# Reading a helical surface: a minibinder against an FKBP12-interacting protein

## The surface under the binder

The target is an FKBP12-interacting protein from Lamiales, the plant order that includes mint; the sequence shown may be one domain of it. The binder covers a helical surface whose character changes along its length. One end offers mostly greasy and aromatic side chains, the middle mixes small hydrophobic residues with polar ones, and the far end is crowded with acids. The binder is a minibinder of 89 residues, and two of its helices lie along this surface. Structures and binding effects alike are computed, by scoring modelled interfaces, and nothing here has been measured.

Target sequence: MFMELVTKQETSFVNKSAVNFVTLQEENEEIGNQANEGKMHELAMKLASQKSQNAELRSHFEALYRQMDRLTGDVDRSNELVVILQEKLEEKEDEIRRLRHQLQETNTVEEEQTVQDLNTETNDEEPIPAEGQTEN

Starting binder sequence: DEEEEEEIRAAMATTKARQKQAYENSKDAFEHYQDLLANGGNTTEEEIEEAQEDIIDAFDEWLRYLELRIELGRALYEARRRRRRRRRR

Folding the sequences together gives this model.
């Protein structure tokens, strides 16, 4: 009778310890799985946030590219316009020179040497489109 | 003389081509940055920051060429102005 009671008590202790160990193993695995799911959720939230920031940034850069195209076009047109205006100015200066030469030919014998520097009487002083940065 | 003007025109054409290349480089830098963001798990923050700097550098290069085109346009104007003044003599 006494030996049976001691054996039953030892068997009960071993069985209870095995159940406790298995129970603790299952709880530890659940906690680990919950931690992994929490980490995956955190990573998914970071990814979604980064994708939202990326989309906003892409929208800003697309607007910037449109502005870059506009500025490039403005510079192209400005440089072209300056060349066109200078060519017209040169045409007018050449025409003035031709007309002065014609006048001199009609008056040459009687008026020579009156004006040594004909270009001092021209009003073709150049506009200063690049403003006066003192470029003597 | 006409040699100076031709040199400036050649520089303007070269600068325009380089500005266009810098524009395409900025687009490539931006797409690389977007690809890094899409590949989030395999990308370090250092790689992202370097890509951001590459975008900024590409825009700064583009702007530098734009400014140089303006200065070359001014230089062409001044060279032609000097030639007109010599012709009046």
């Amino acid at each position: 009778m006494f030996m049976e009671l001691v054996t039953k008590q030892e068997t009960s202790f071993v069985n209870k310890s095995a159940v406790n160990f298995v129970t603790l193993q299952e709880e530890n695995e659940e906690i680990g799985n919950q931690a992994n799911e929490g980490k995956m959720h955190e990573l998914a939230m970071k990814l979604a946030s980064q994708k939202s920031q990326n989309a906003e940034l892409r929208s800003h850069f697309e607007a910037l590219y449109r502005q870059m195209d506009r500025l490039t076009g403005d510079v192209d047109r400005s440089n072209e316009l300056v060349v066109i205006l200078q060519e017209k100015l040169e045409e007018k200066e050449d025409e003035i020179r031709r007309l002065r030469h014609q006048l001199q030919e009609t008056n040459t014998v009687e008026e020579e040497q009156t004006v040594q520097d004909l270009n001092t009487e021209t009003n073709d002083e150049e506009p200063i489109p690049a403003e006066g940065q003192t470029e003597n | 003389d006409e040699e100076e003007e031709e040199e400036i025109r050649a520089a303007m054409a070269t600068t325009k081509a380089r500005q266009k290349q810098a524009y395409e480089n900025s687009k490539d830098a931006f797409e690389h940055y977007q690809d890094l963001l899409a590949n989030g798990g395999n990308t370090t923050e250092e790689e992202i920051e370097e890509a951001q700097e590459d975008i900024i550098d590409a825009f700064d290069e583009w702007l530098r060429y734009l400014e140089l085109r303006i200065e070359l346009g001014r230089a062409l104007y001044e060279a032609r102005r000097r030639r007109r003044r010599r012709r009046r003599r």

Helix 1 of the binder runs from the target's N79 back toward N54, with Y23 over Y65, M68 and D69 and F30 over R58 and F61. Helix 2 runs the other way, from I55 on F61 to R84 beside E93. Each variant below is compared with the parent sequence, the best design so far, and replaces it only if the prediction improves.

## Around Y65 and D76

What happens with K27M/R89H? K27, on the binder's helix 1, packs on the target's Y65 and reaches it with a backbone hydrogen bond. R89, at the chain's end, has no steady partner.

Result: a large predicted loss, so the parent sequence stays. The model finds no placement of the variant that it trusts, so its contacts cannot be read. Nothing in the old contacts clearly explains so large a drop.

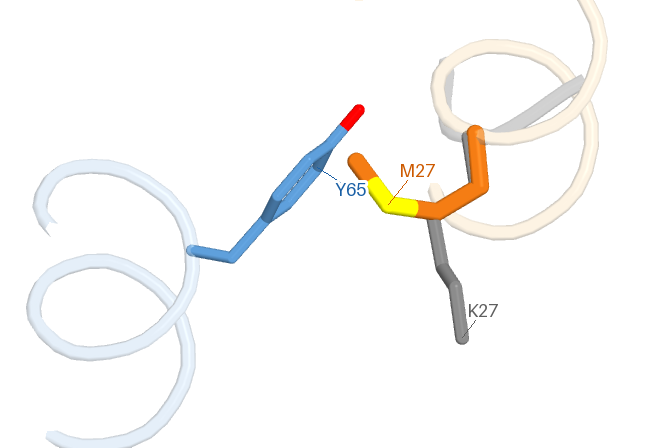
K27M, with the variant laid onto the earlier design's pose, beside target residue Y65; the old side chain is gray, the new one orange and the target's residues blue. Only one of the repeated predictions is pictured each time, with dashes for its possible hydrogen bonds; the text goes by what most predictions agree on, which may be fewer bonds.

Can the binder accept Y23F/R69Y/R81Q? Y23 packs on Y65, M68 and D69 and hydrogen-bonds to D69. R69, on helix 2, packs on V75 and forms a salt bridge with D76. R81 only comes near Q86.

Result: the calculation strongly disfavors this variant, and the parent sequence is kept. Again there is no trustworthy pose. Phenylalanine lacks the hydroxyl of tyrosine, and tyrosine lacks the positive charge of arginine, so lost polar partners at D69 and D76 may contribute, but the three mutations cannot be separated.

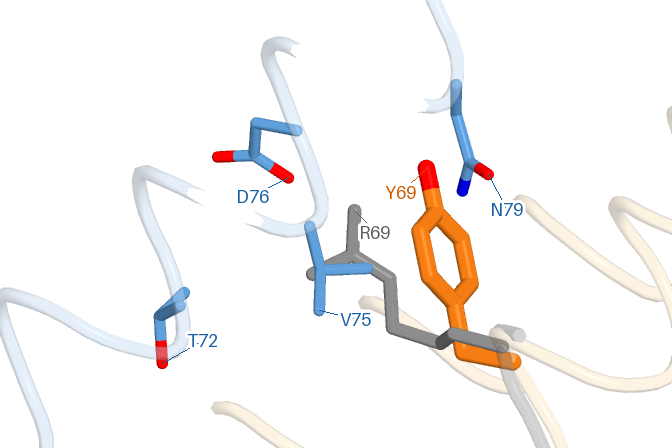
R69Y, with the variant laid onto the earlier design's pose, near target residues T72, V75, D76 and N79.

How much do small changes on helix 1 matter in S26T/Y33F/E78N? S26 makes a backbone hydrogen bond to Y65, Y33 lies near L57, and E78 on helix 2 touches nothing steadily.

Result: no real change is predicted, and the parent sequence stays. T26 now packs on M68 and F33 on L57, while the backbone hydrogen bonds from positions 26 and 27 to Y65 disappear. These gains and losses may roughly cancel.

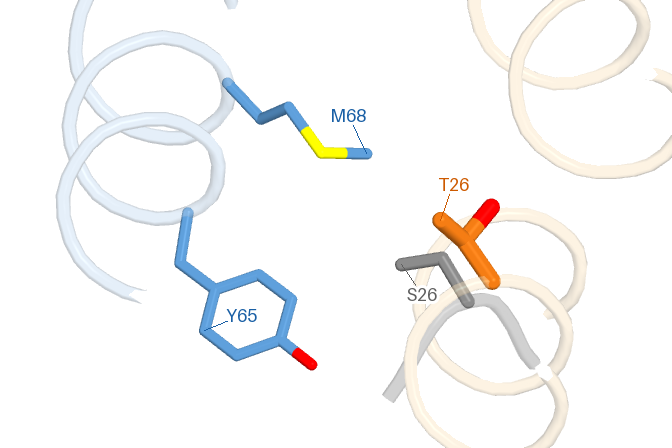
S26T beside target residues Y65 and M68.

Does G40P/R69K help or hurt? G40 sits in the loop between the helices, away from the target. R69 packs on V75 and pairs with D76, and lysine would keep its positive charge.

Result: this variant comes out ahead in the prediction and becomes the new parent sequence. K69 holds both V75 and D76 and adds a backbone hydrogen bond to N79. Keeping the charge probably preserves the D76 pairing. P40 still touches nothing, though proline may stiffen the loop, so the credit stays shared.

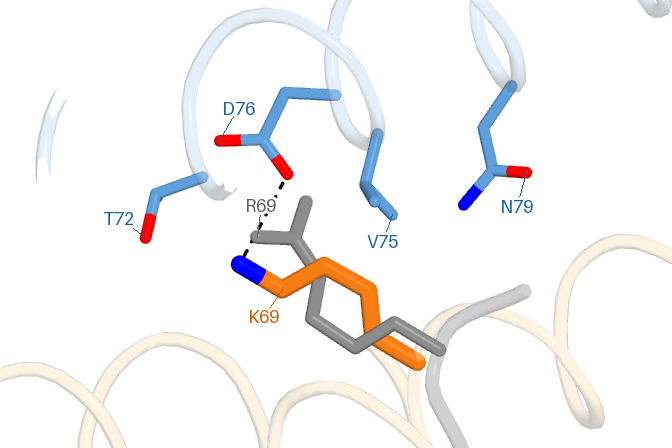
R69K near target residues T72, V75, D76 and N79.

## The acidic end and the greasy middle

What if a charge is reversed, as in L76A/R80E? Both residues are on helix 2. L76 lies near V83, while R80 packs on Q86 and forms salt bridges with E87 and E90.

Result: the variant is predicted to bind far more weakly, and the parent sequence is retained. A76 loses its neighbor, and E80 still packs on Q86 but now faces E90 with the same negative charge. Repulsion there is a likely contributor, although L76A changes too.

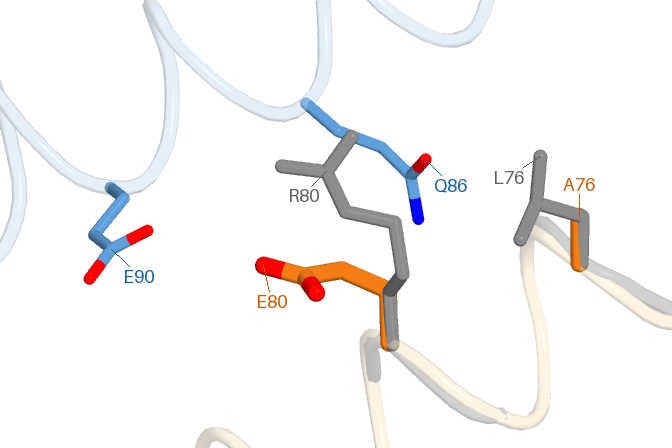
R80E and L76A, with the old binder laid onto the new pose, near target residues Q86 and E90.

Could other side chains serve in Q34K/L66Q/R80Y? Q34, on helix 1, lies near N54, L57 and R58. L66, on helix 2, packs on L71 and V75. R80 has the partners just described.

Result: a large predicted loss leaves the parent sequence in place. K34 packs on R58 despite their matching charges, Q66 swaps its L71 packing for a hydrogen bond to that residue's backbone, and Y80 packs on Q86 and L89 without the salt bridges. Poorer charge matching at positions 34 and 80 may explain part of the loss.

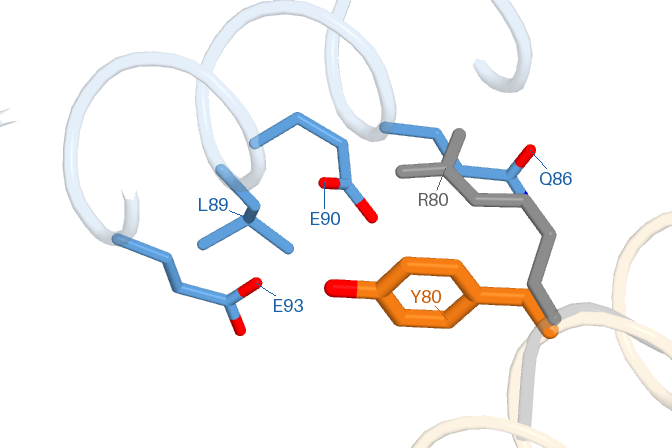
R80Y, with the old binder laid onto the new pose, near target residues Q86, L89, E90 and E93.

How does the middle of helix 2 respond to F59I/L66R? F59 packs on L64 and M68, and L66 again covers L71 and V75.

Result: the prediction barely moves, and the parent sequence carries on. I59 only grazes F61 and L64, and R66 keeps V75 but gives up L71. The hydrogen bond from Q19 to T72 is lost as well. With contacts thinner throughout, the list does not explain why the outcome holds steady.

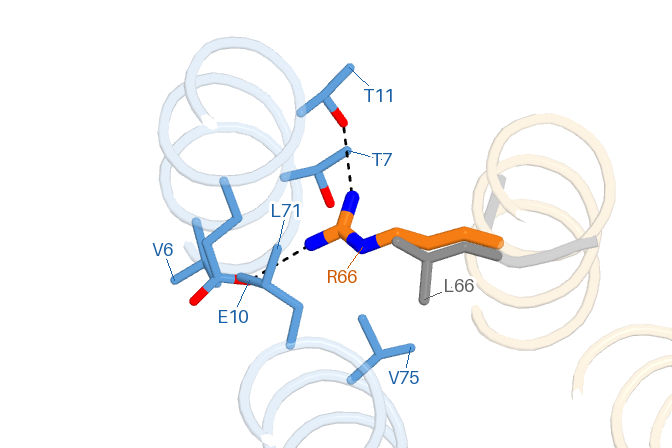
L66R, with the old binder laid onto the new pose, near target residues V6, T7, E10, T11, L71 and V75.

## Along helix 1 and out to the far end of helix 2

Do the edges of helix 1 need their present residues in K16R/Y33H? K16 is close to D76 without a firm contact, and Y33 packs on L57.

Result: about level with the parent sequence, which remains the reference. Neither R16 nor H33 has a steady target contact. The simplest inference is that the parent's contacts at these two positions contribute little.

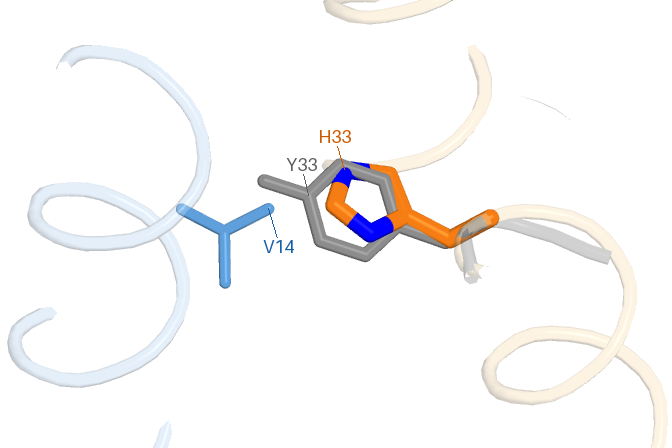
Y33H, with the old binder laid onto the new pose, near target residue V14.

What does K16R/Q19L/L37K do? K16R returns from the previous variant. Q19 hydrogen-bonds to T72, and L37 sits near N54.

Result: strongly disfavored by the calculation, so the parent sequence stays. L19 packs on T72 but cannot hydrogen-bond through its side chain, and K37 is still only near N54. K69 also loses its backbone hydrogen bond to N79, and R80 its salt bridge with E90. Since K16R just appeared at no visible cost, suspicion falls on the other two mutations, perhaps on the lost polar partner at T72.

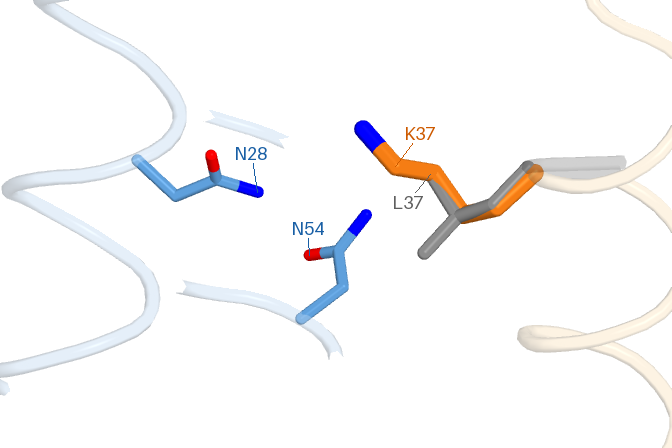
L37K, with the old binder laid onto the new pose, near target residues N28 and N54.

Are conservative changes at both ends tolerated in F30Y/R84K? F30, on helix 1, packs on L57, R58 and F61. R84, on helix 2, packs on E90 and pairs with E93 and D94, with the like-charged R97 close by.

Result: neither ahead nor behind in any meaningful way, and the parent sequence is unchanged. Y30 packs on F61 and Y65, while K84 keeps E90 and D94 but drops E93. Each new side chain retains the old one's main character, aromatic or positive, which may be enough.

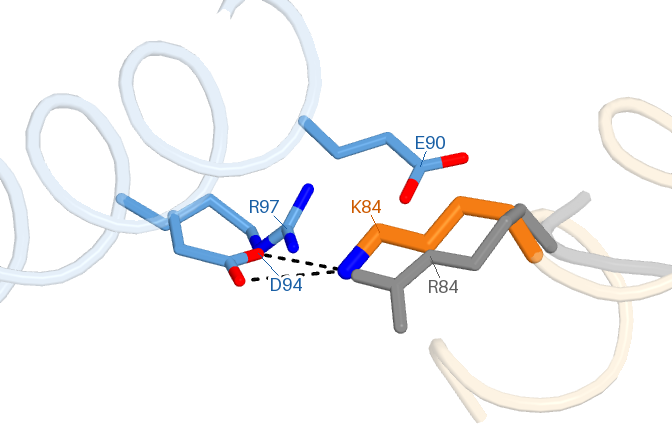
R84K, with the old binder laid onto the new pose, near target residues E90, D94 and R97.

What follows from S26K/K69L/Y77L? S26 makes a backbone hydrogen bond to Y65. K69 holds V75, D76 and N79. Y77, on helix 2, packs on V82 and Q86 and makes a backbone hydrogen bond to Q86.

Result: a severe predicted loss, and the parent sequence survives. No reliable pose emerges, so the new contacts are unknown. Leucine cannot pair with D76 as lysine does, a plausible part of the cost, but three simultaneous mutations prevent a firm assignment.

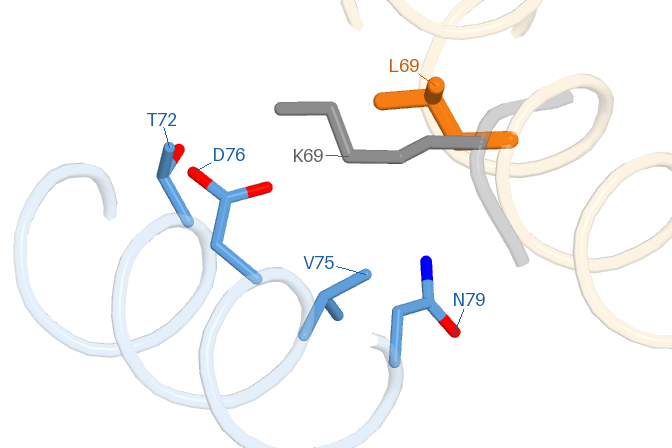
K69L, with the variant laid onto the earlier design's pose, near target residues T72, V75, D76 and N79.

Which matters in Q19S/Y77F, if either? Q19 again offers its hydrogen bond to T72, and Y77 its contacts with V82 and Q86.

Result: the variant falls behind in the prediction, and the parent sequence is kept. F77 retains every listed contact of Y77, including the backbone hydrogen bond, whereas the shorter S19 reaches nothing steadily. That points toward Q19S, though W62 picks up a hydrogen bond to T72 and several aromatic contacts on helix 1 shift.

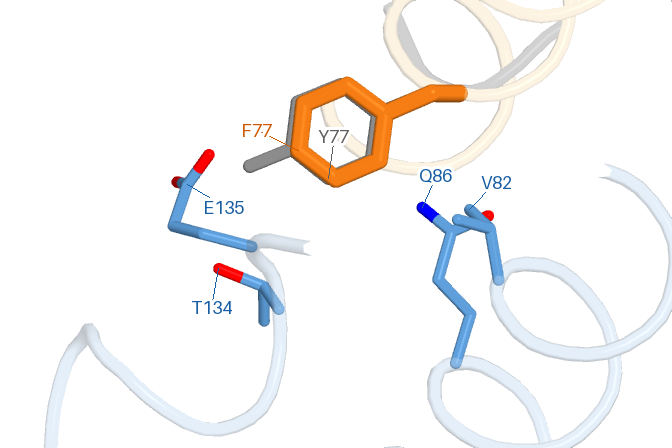
Y77F, with the old binder laid onto the new pose, near target residues V82, Q86, T134 and E135.

Is charge needed at the tip of helix 2 in L37Q/R88Q? L37 lies near N54. R88 forms a salt bridge with E93 but also sits close to the like-charged R97.

Result: predicted binding is essentially unchanged, and so is the parent sequence. Q37 stays at the fringe, near S17, A18 and N54, and Q88 packs on R97. Losing the attraction to E93 may be offset by losing the repulsion from R97.

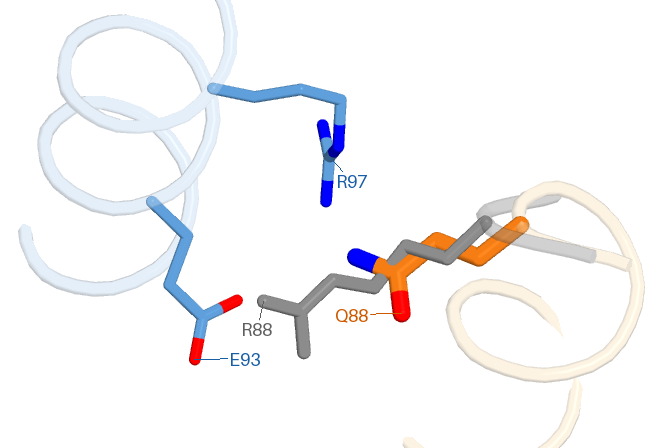
R88Q, with the old binder laid onto the new pose, near target residues E93 and R97.

## The M68 patch and its neighbors

What does S26V/Q34M/F59Y do to the greasy surface? S26 touches Y65 only through its backbone, Q34 lies near N54, L57 and R58, and F59 packs on L64 and M68.

Result: a clear predicted gain, and this variant becomes the parent sequence. V26 packs on M68, M34 packs on N54 and L57, and Y59 keeps M68 while releasing L64. Added hydrophobic contact from V26 and M34 is the likely benefit, but the three mutations arrive together and none can claim it alone.

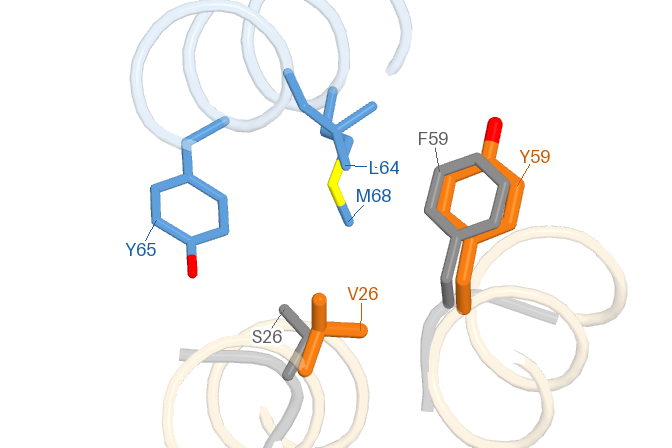
F59Y and S26V near target residues L64, Y65 and M68.

Does K27I/R84K shift the balance? K27 packs on Y65. R84 packs on E90, hydrogen-bonds to that residue's backbone and pairs with D94, close to R97.

Result: the calculation sees no meaningful difference, so the parent sequence remains. I27 still packs on Y65, and K84 keeps its packing on E90 and its salt bridge with D94. The preserved main contacts fit the flat outcome.

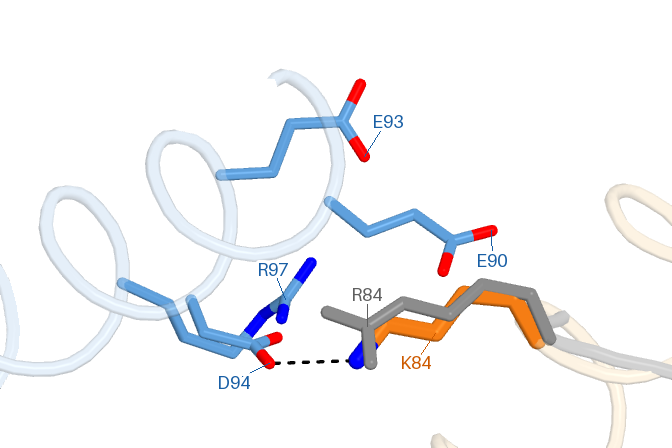
R84K near target residues E90, E93, D94 and R97.

How does the binder take F30I/G73N/Y77H? F30 packs on L57, R58 and F61, G73 on helix 2 lies near N79, and Y77 covers V82 and Q86.

Result: roughly a tie, and the parent sequence holds. I30 packs on F61 and Y65. N73 gains hydrogen bonds to N79 and its backbone, while H77 adds one to Q86 but leaves V82. Y23 meanwhile loses its packing on Y65 and D69, so new polar contacts may be paying for lost packing.

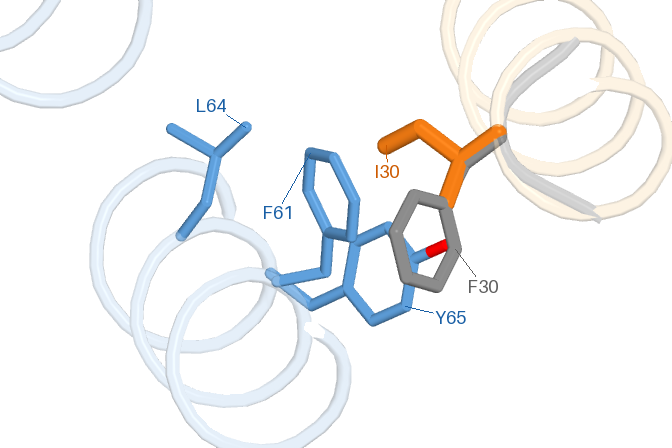
F30I, with the old binder laid onto the new pose, near target residues F61, L64 and Y65.

## Y23, E31 and the outer charges

Can a larger aromatic and a neutral side chain replace the originals in Y23W/E31Q? Y23 packs on Y65, M68 and D69 and hydrogen-bonds to D69. E31 forms a salt bridge with R58.

Result: predicted to bind more weakly, so the parent sequence stands. W23 keeps all the packing but loses the hydrogen bond, and Q31, being uncharged, only brushes R58. Either lost polar contact could contribute.

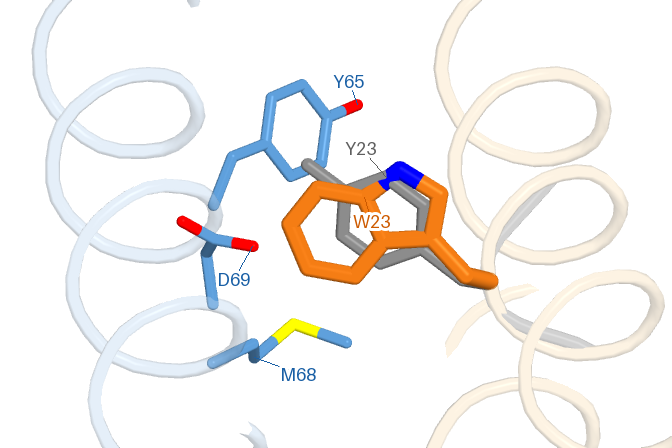
Y23W near target residues Y65, M68 and D69.

What if arginines are trimmed in R64A/R84M? R64, on helix 2, has no steady target contact. R84 has the E90 and D94 partners already described.

Result: the variant matches its parent sequence in the prediction and does not replace it. A64 remains without a contact, and M84 still packs on E90 but cannot form a salt bridge. Packing there, and less charge near R97, may compensate.

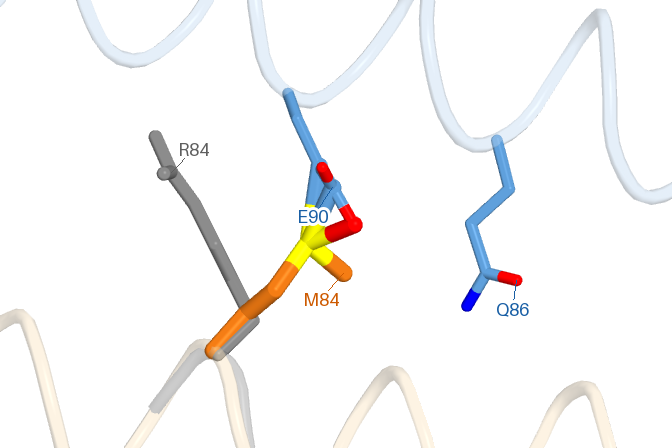
R84M, with the old binder laid onto the new pose, near target residues Q86 and E90.

Does grease suit the outer face of helix 1 in K27F/E31M? K27 packs on Y65, and E31 pairs with R58.

Result: no appreciable predicted change, and the parent sequence is retained. F27 packs on F61 and Y65, while M31 merely lies near R58. Y23 trades its hydrogen bond to D69 for others with Y65. The extra aromatic packing may balance the lost salt bridge.

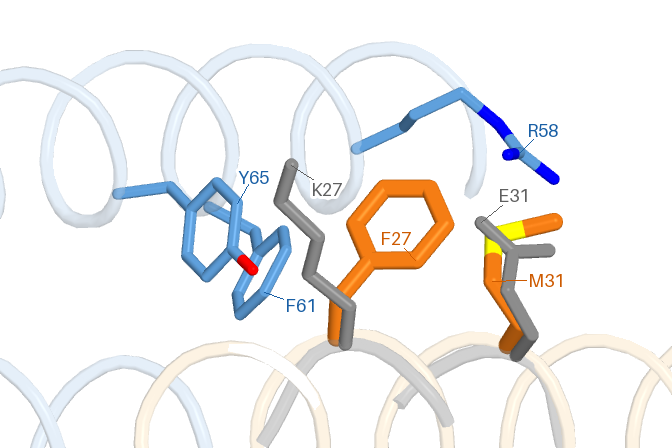
K27F and E31M, with the old binder laid onto the new pose, near target residues R58, F61 and Y65.

The best design is therefore the one carrying S26V/Q34M/G40P/F59Y/R69K, and it comes out far ahead of the starting sequence in the prediction.

Final binder sequence: DEEEEEEIRAAMATTKARQKQAYENVKDAFEHYMDLLANPGNTTEEEIEEAQEDIIDAYDEWLRYLELKIELGRALYEARRRRRRRRRR

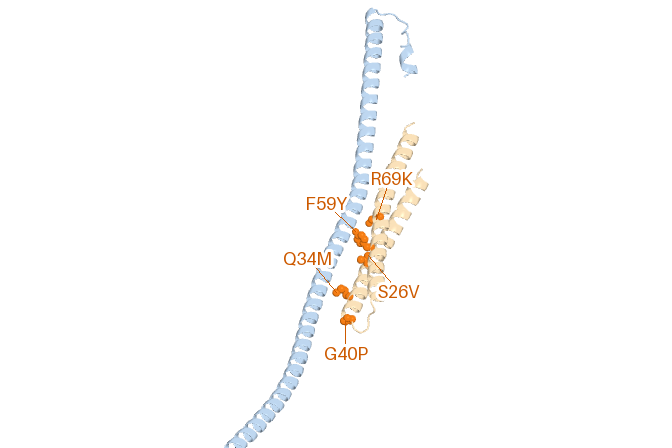
The whole final complex, with the target pale blue, the binder pale orange and the side chains that differ from the start shown as orange spheres.

## What this target wants from a binder

The predictions favor a binder that changes character along the target. Over L57, F61, Y65 and M68, they favor hydrophobic and aromatic side chains. V26, M34 and Y59 belong to a winning combination, while F30 can become tyrosine or isoleucine without visible cost in the variants tried. Greasy contact alone is not a guarantee: K27M comes with a large loss, K27I and K27F with none.

Among the greasy contacts, a few polar ones appear worth keeping. Both replacements of Q19, which reaches T72, and both of Y23, which reaches D69, occur in losing variants, always with other mutations. At position 69, lysine is the favored choice opposite D76, while tyrosine and leucine appear only in large losses.

Toward E87 and E90, the predictions favor a positive charge at position 80; glutamate and tyrosine there both accompany large losses. Farther along, the need relaxes: R84 tolerates lysine or methionine and R88 tolerates glutamine, perhaps because R97 sits among the acids.

What to avoid, on this evidence, is negative charge facing E90, positive charge beside R58, and the loss of several polar anchors at once. Because most mutations were tried in groups, these are leanings for a next design to test one at a time.